The target was a helix-turn-helix transcriptional regulator from Rhodobacterales, or possibly one domain of it: MTTLAEFIEASKETQAAIAAKLRISKAYMSDLVNDNRRPGLELAVRIERLTGGKVPASSWISEELHEEPAAGVGEGERAA

The starting binder was a nanobody of 116 residues: QVQLQESGGGLVQAGGSLRLSCVASGRTEDIYLTVWFRQAPGKERKFVAAISPLATREAESVKGRFTISRDNAKNTVHLQMNSLKPEDTAVYYCHSYTLRENVQYWGKGTQVTVSS

Here is the predicted structure of the unmutated complex.
């Protein structure tokens, strides 16, 4: 498991190139690399798949989750 | 839509083992990420372990003692809990993220109680 910053460094690709593959702005990419923002779950999964699992979606999950559990049946809630 | 049902909780002595199961039903082919969380009385819910086709992760506090795994044939994710401690006492929740719908689902939880 690596950080997004470490993955980009090892890949020899630019932040701009990776941002284009993820379909996000260069500004947003910079914020993710510098830990100024966290991705929503959809983007976190796209990052996991792009990196072949080296940056897992779970690596963005906070160790404390403040949301109430929903019932285990019926409608789920939208991912951030 | 997906329904999640946890099982395998119970009362166990410290040092013992339990194996939790999260059985998914409904549109289970859409499930990408499954996560175990736990919540002790009066405490915040905490990350325990996660599994996807590409990665697994266990929280540092349980690494080496807990192992997450998936049985695709049964649409079941397991949490093997070894060397249990009283501080592992909590309600354990199964949580899944679906790829196409971009939706999260939660189980109702299963109680784990570890006596000293």
């Amino acid at each position: 498991m690596t950080t997004l910053a470490e993955f980009i460094e090892a890949s020899k690709e630019t932040q701009a190139a990776i941002a284009a593959k993820l379909r996000i702005s260069k500004a947003y990419m910079s914020d993710l690399v510098n830990d100024n923002r966290r991705p929503g779950l959809e983007l976190a999964v796209r990052i996991e798949r792009l990196t072949g699992g080296k940056v897992p979606a779970s690596s963005w999950i906070s160790e404390e989750l403040h949301e109430e559990p929903a019932a285990g049946v019926g409608e789920g809630e939208r991912a951030a | 839509q997906v329904q999640l049902q946890e099982s395998g909780g119970g009362l166990v002595q410290a040092g013992g083992s339990l194996r939790l199961s999260c059985v998914a039903s409904g549109r289970t082919e859409d499930i990408y990420l499954t996560v175990w969380f736990r919540q002790a009385p009066g405490k915040e819910r905490k990350f325990v372990a996660a599994i996807s086709p590409l990665a697994t992760r266990e929280a540092e506090s349980v690494k080496g003692r807990f192992t997450i795994s998936r049985d695709n044939a049964k649409n079941t994710v397991h949490l093997q809990m070894n060397s249990l401690k009283p501080e592992d006492t909590a309600v354990y929740y199964c949580h899944s993220y679906t790829l196409r719908e971009n939706v999260q689902y939660w189980g109702k939880g299963t109680q784990v109680t570890v006596s000293s």

Residues are numbered sequentially along each chain, not by an antibody scheme. All structures were computed, and so was every judgment of whether a mutation strengthened, weakened or preserved binding.

The site began at a target helix bearing Leu41, Glu42, Val45, Glu48 and Arg49, which faced all three of the nanobody's binding loops, the CDRs. CDR2 also reached the target's Pro56, Ser58 and Ser59, framework side chains covered its Ile61 and Leu65, and CDR3 ran alongside a strand near its C-terminus. In what follows, mutated residues belong to the nanobody and the partners they touch to the target.

The first variant had asparagine in place of Leu54 in CDR2 and valine in place of Gln104 in CDR3. Its predicted grip was about as tight as before. Leu54 had rested against Glu48, Arg49, Gly52 and Gly53, whereas asparagine kept only Glu48, adding a hydrogen bond from its backbone. In a shifted pose, position 104 exchanged Leu41, Glu77 and Ala79 for Pro69. The starting design was retained.

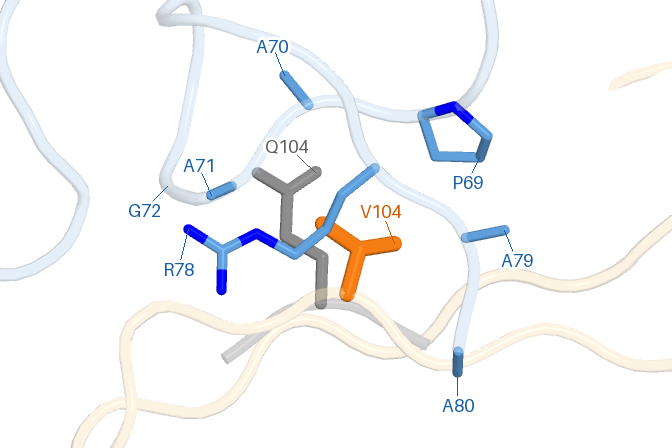
Valine in place of Gln104 near the target's Pro69 and Ala79, with the old side chain gray, the new one orange and target residues blue. Here and below, any dashes link polar atoms that lie close in one sampled model; only those that persist from model to model count as bonds in the text.

With phenylalanine in place of Leu33 in CDR1 and arginine in place of Leu99 in CDR3, the modelled interface was worse than the starting one. The ring made fuller contact with Leu41 and Ala57 and reached Ile61, but arginine lost the leucine's contact with Arg49 and found no lasting partner. Like charges may have repelled, although neither mutation could be blamed alone.

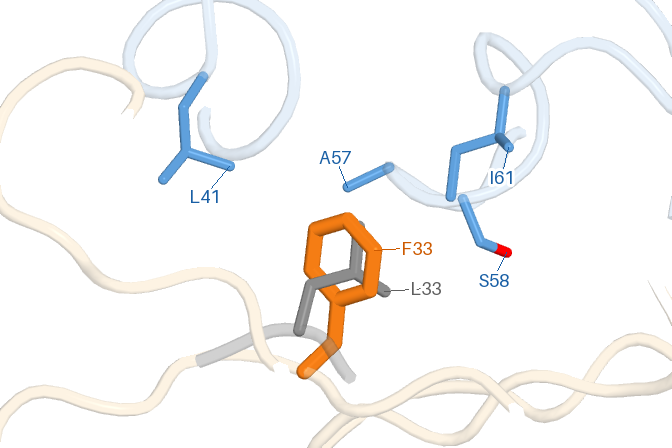
Phenylalanine in place of Leu33, with the target's Leu41, Ala57 and Ile61.

The prediction for aspartate in place of Ser52, in CDR2, was essentially no change. Serine had formed a hydrogen bond to Glu48, and aspartate instead set a negative charge beside it. The pose shifted, perhaps accommodating a pairing that would ordinarily be unfavorable.

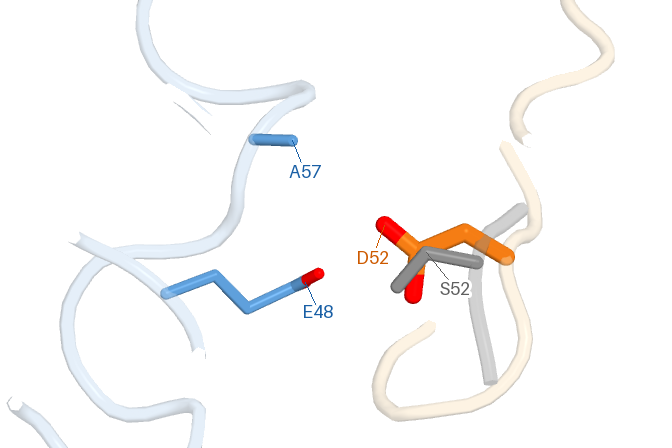
Aspartate in place of Ser52, with the target's Glu48 and Ala57.

For predicted binding, arginine in place of Asn102 in CDR3 was neutral. It formed a salt bridge with Glu42, which asparagine had already touched, but the backbone hydrogen bond with Ala79 disappeared. The two effects may have cancelled.

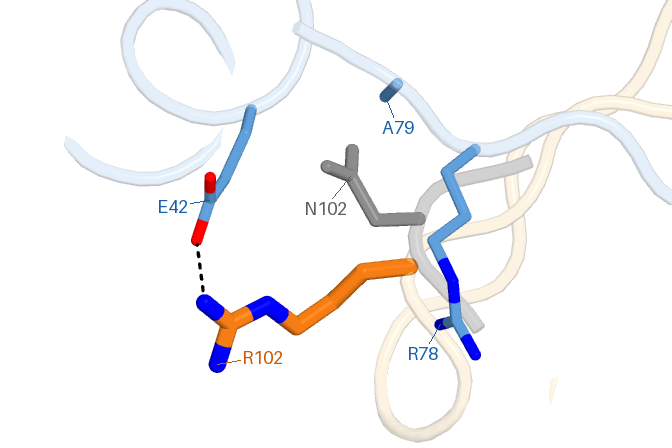
Arginine in place of Asn102, with the target's Glu42, Arg78 and Ala79.

Isoleucine in place of Val35, in CDR1, tightened the computed grip. Valine had sat against Ile61, yet the larger isoleucine only grazed it in a shifted pose, and the nanobody's Gln104 lost contact with Ala79. The contacts did not explain the gain. This variant became the best design so far, and Ile35 was carried forward.

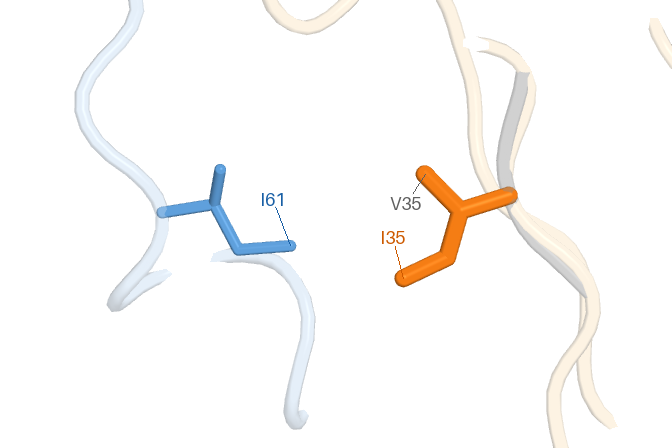
Isoleucine in place of Val35 beside the target's Ile61, with the old binder laid onto the new pose.

With tyrosine in place of Ser52, the predicted interface was far worse than that of the best design so far. No reliable binding arrangement emerged. Since aspartate had been tolerated without serine's hydrogen bond to Glu48, the likelier problem was the bulk of the ring.

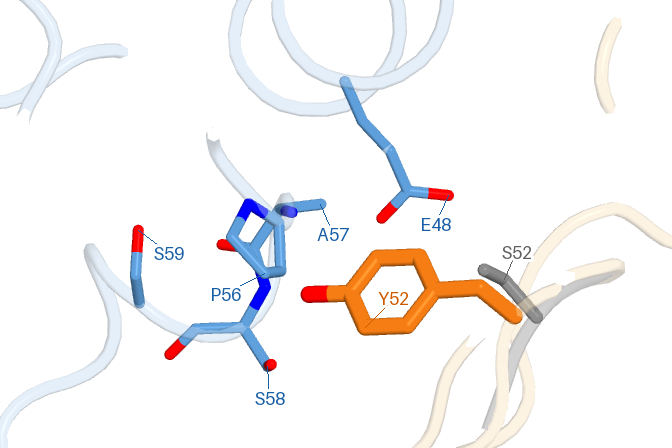
Tyrosine in place of Ser52, laid onto the earlier design's pose, with the target's Glu48, Pro56 and Ala57.

Leucine in place of Arg57, in CDR2, brought a loss in predicted binding. Arginine had formed a hydrogen bond to the backbone of Ser58 and a salt bridge with Glu63. Leucine lay against Met1, Ser58 and Ser59 in a shifted pose, but its hydrocarbon side chain could replace neither polar interaction.

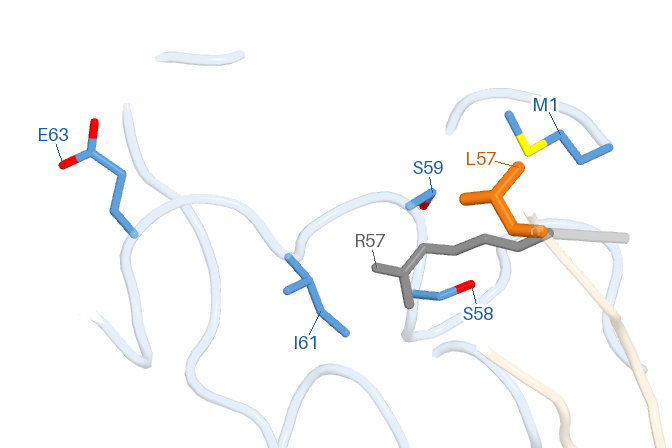
Leucine in place of Arg57, with the target's Met1, Ser58, Ser59 and Glu63.

Arginine in place of Leu33 was severely detrimental to modelled binding, and the complex could not be placed with confidence. Leucine had only brushed Leu41, Val45 and Ala57. A long, charged side chain was probably hard to accommodate among these nonpolar neighbors.

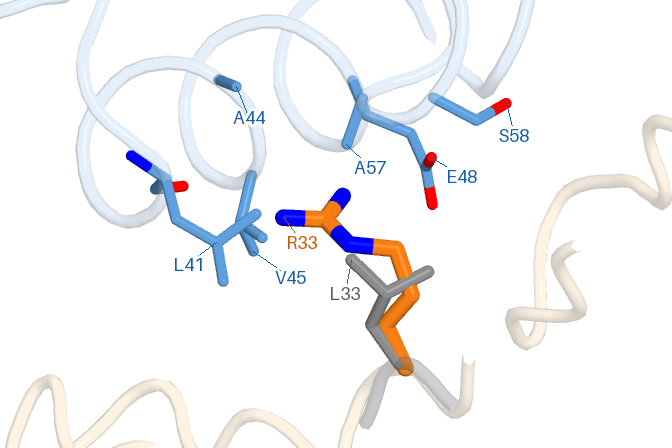
Arginine in place of Leu33, laid onto the earlier design's pose, with the target's Leu41, Val45 and Ala57.

Tryptophan in place of Arg57 left the predicted grip much looser. The pose moved, and the indole touched Met1 and Ser58 without reproducing the hydrogen bond to Ser58 or the salt bridge with Glu63. Its rigid bulk may have added to the cost seen with leucine.

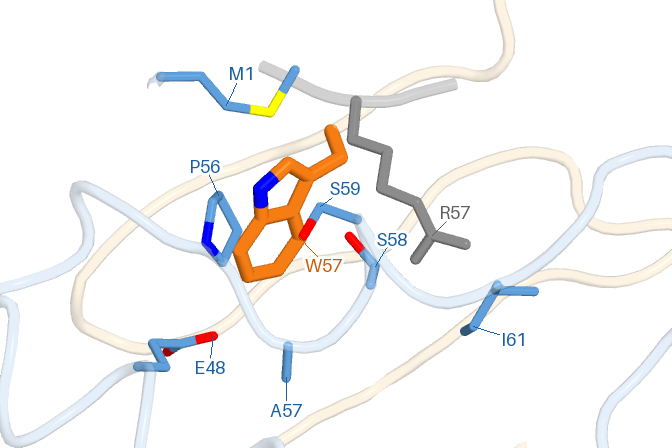
Tryptophan in place of Arg57, with the target's Met1, Ser58 and Ile61.

With lysine in place of Val103, in CDR3, the computed interface improved on the best design so far. Neither side chain kept a steady contact with the target, so no direct interaction accounted for this. Longer-range attraction to nearby acidic residues, such as the target's Glu75 and Glu77, was one possibility. Lys103 was carried forward with Ile35.

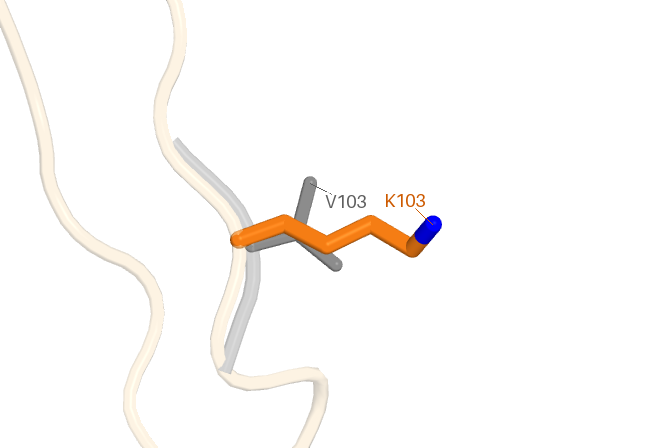
Lysine in place of Val103, with no target residue close enough to be drawn.

The prediction for valine in place of Ala55, in CDR2, was little or no change. Valine kept alanine's contact with Pro56 and extended to Glu48 and Gly53, while the nanobody's Leu33 lost touch with Leu41. The extra methyl groups fitted but brought no evident benefit.

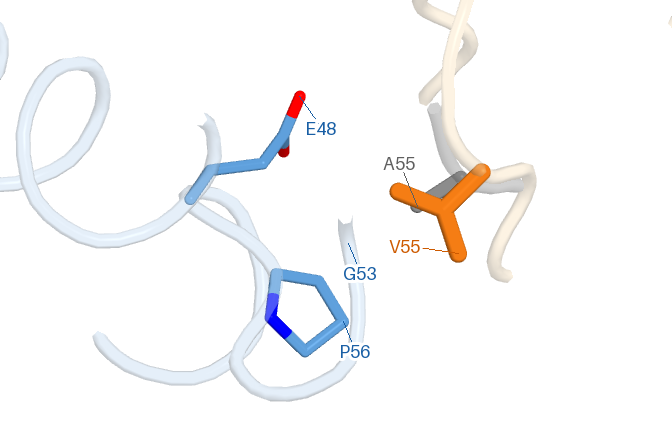
Valine in place of Ala55, with the target's Glu48, Gly53 and Pro56.

Aspartate in place of Tyr32, in CDR1, was neutral for computed binding. Tyrosine had lain across Val45, Glu48 and Arg49, with a hydrogen bond to Glu48. Aspartate kept Val45 and formed a salt bridge with Arg49, which plausibly compensated for the missing ring.

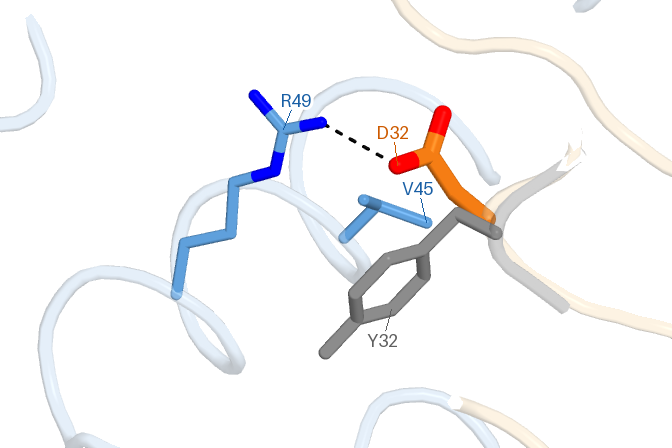
Aspartate in place of Tyr32 beside the target's Val45 and Arg49, with the old binder laid onto the new pose.

A variant with arginine in place of Ala55 and glutamate in place of Arg100, in CDR3, was predicted to grip about as tightly as the best design so far. In a shifted pose, Arg55 added Met1 to the existing Pro56 contact. Position 100 had no stable partner with either charge.

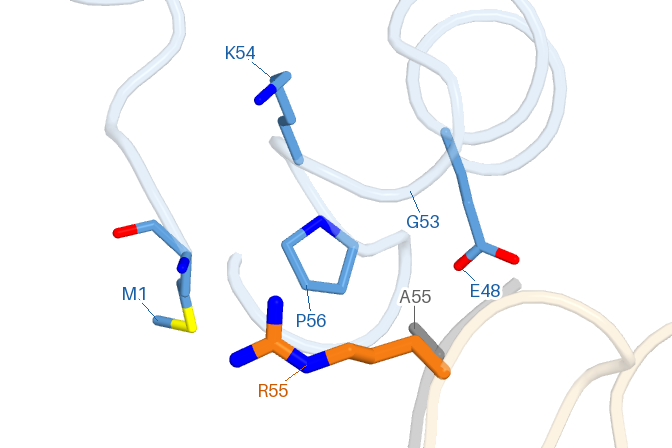
Arginine in place of Ala55, with the target's Met1, Glu48 and Pro56.

With asparagine in place of Arg57, the modelled interface was roughly equal to that of the best design so far. The pose moved and the salt bridge with Glu63 was lost, but the small amide still formed a hydrogen bond to Ser58. Leucine and tryptophan had not, suggesting that this bond mattered more than the charge.

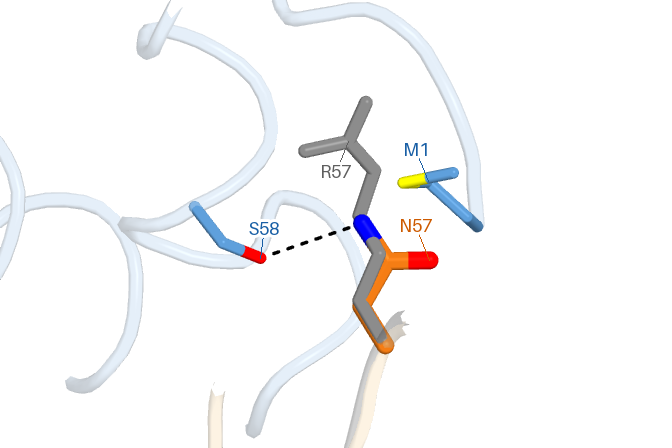
Asparagine in place of Arg57 beside the target's Met1 and Ser58, with the old binder laid onto the new pose.

Histidine in place of Tyr32 registered as a loss in predicted binding. It retained the hydrogen bond to Glu48 and contact with Val45 and Arg49. The nanobody's Leu33 lost Leu41 and its Asn102 lost a hydrogen bond to Glu42, but both had also happened with aspartate. Perhaps histidine offered neither tyrosine's broad surface nor aspartate's compensating salt bridge.

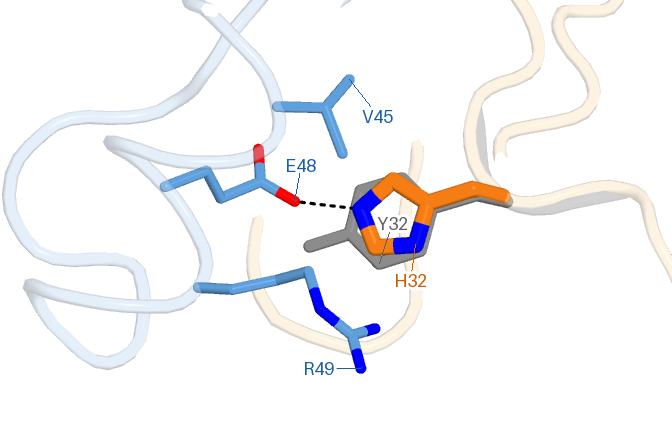
Histidine in place of Tyr32 beside the target's Val45, Glu48 and Arg49, with the old binder laid onto the new pose.

For computed binding, tyrosine in place of Arg57 was detrimental. It touched Met1 and Ser58 in a shifted pose but, despite its hydroxyl, made no hydrogen bond to Ser58, and the salt bridge was gone. This again suggested that packing could not substitute for a well-placed polar group.

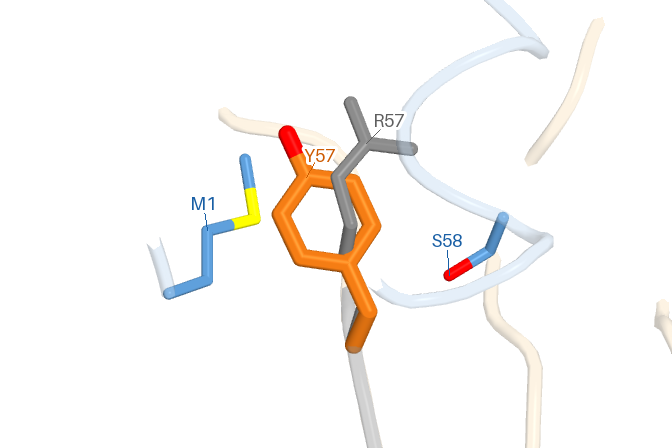
Tyrosine in place of Arg57 beside the target's Met1 and Ser58, with the old binder laid onto the new pose.

Valine in place of Gln104, this time alone, left the predicted grip much as it was. As the pose moved, glutamine's contact with Leu41 gave way to contacts with Glu77 and Ala79, including a backbone hydrogen bond with Glu77. Such strand pairing needs no particular side chain, which may explain the tolerance.

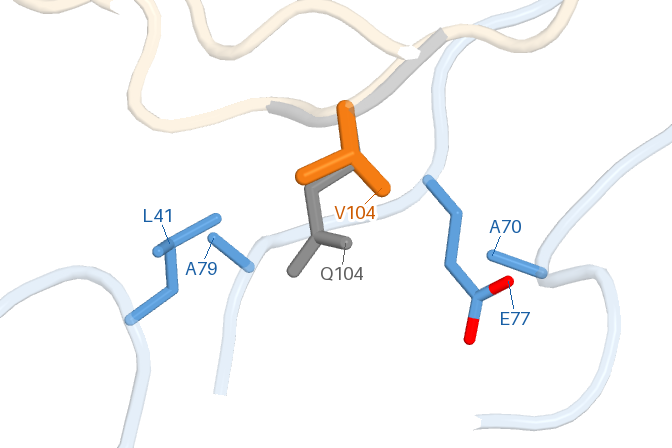
Valine in place of Gln104 near the target's Leu41, Glu77 and Ala79, with the old binder laid onto the new pose.

With isoleucine in place of Leu54, the computed interface was poorer than that of the best design so far. Branching closer to the backbone, isoleucine kept Glu48, Gly52 and Gly53 but no longer reached Arg49. The earlier double variant with asparagine had also lost Arg49 without a net penalty, so that contact alone was an uncertain explanation.

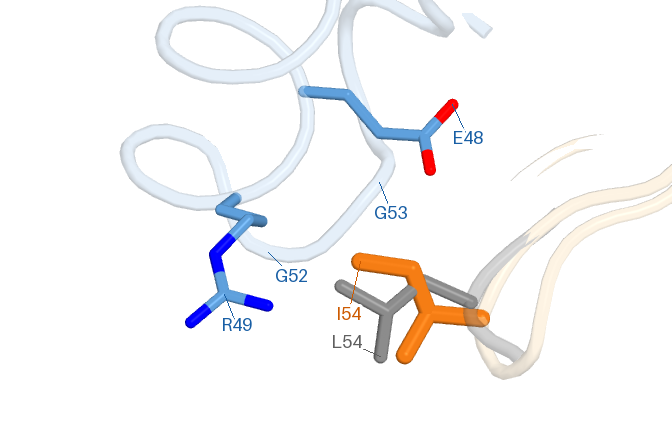
Isoleucine in place of Leu54 beside the target's Glu48, Arg49, Gly52 and Gly53, with the old binder laid onto the new pose.

Threonine in place of Ile35, together with proline in place of Leu99, gave a gain in predicted binding. Threonine, like isoleucine, only skimmed Ile61, while proline settled against Val45 where leucine had met Arg49. In the shifted pose, the nanobody's Arg57 and Tyr97 gained hydrogen bonds to the backbones of Ile61 and Glu42 respectively, although its Asn102 lost Glu42. Proline may have stiffened CDR3 in a useful shape, but the two contributions could not be separated. Both mutations were kept.

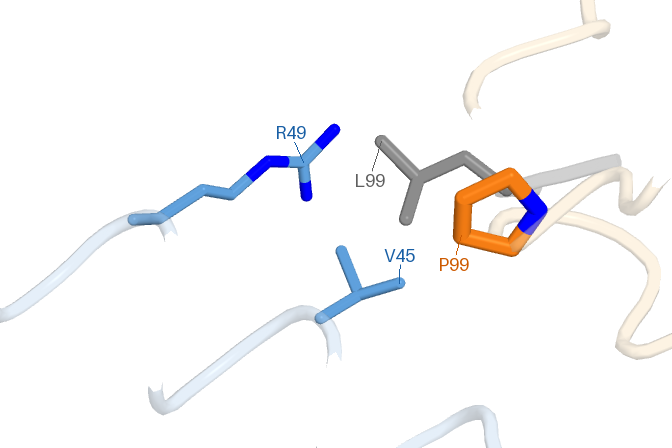
Proline in place of Leu99 beside the target's Val45 and Arg49, with the old binder laid onto the new pose.

This variant was the best overall, with a confidently modelled interface and far better predicted binding than the start. It differed from the starting design by Thr35, Pro99 and Lys103, the last of which now touched Gly76 and Glu77 and formed a hydrogen bond to the Gly76 backbone.

Its sequence was: QVQLQESGGGLVQAGGSLRLSCVASGRTEDIYLTTWFRQAPGKERKFVAAISPLATREAESVKGRFTISRDNAKNTVHLQMNSLKPEDTAVYYCHSYTPRENKQYWGKGTQVTVSS

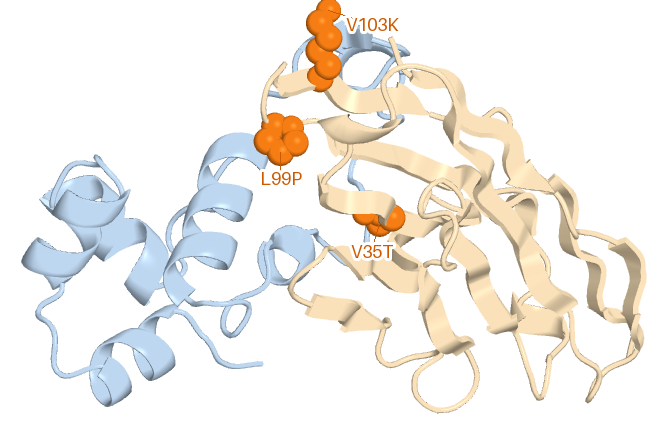
The final complex, with the target pale blue, the binder pale orange and the side chains that differ from the start as orange spheres.

Taken together, the predictions favored a binder that covered the target helix from Leu41 to Arg49 with Tyr32, Leu54 and Tyr97, although aspartate paired with Arg49 could stand in at position 32. Around the target's Glu48 and Ser58, they favored a small residue at binder position 52 and a hydrogen-bonding side chain, arginine or asparagine, at 57. The framework's Phe37 and Phe47, never varied, covered the target's Ile61, while binder residues 102 to 104 paired through their backbone with the target's strand. Lysine was favored at 103, and threonine at 35 with proline at 99 as a pair, while larger side chains at 55 added nothing evident. The changes to avoid, by these predictions, were above all tyrosine at 52, arginine at 33 and tryptophan at 57, followed by leucine or tyrosine at 57, histidine at 32, isoleucine at 54, and phenylalanine at 33 combined with arginine at 99.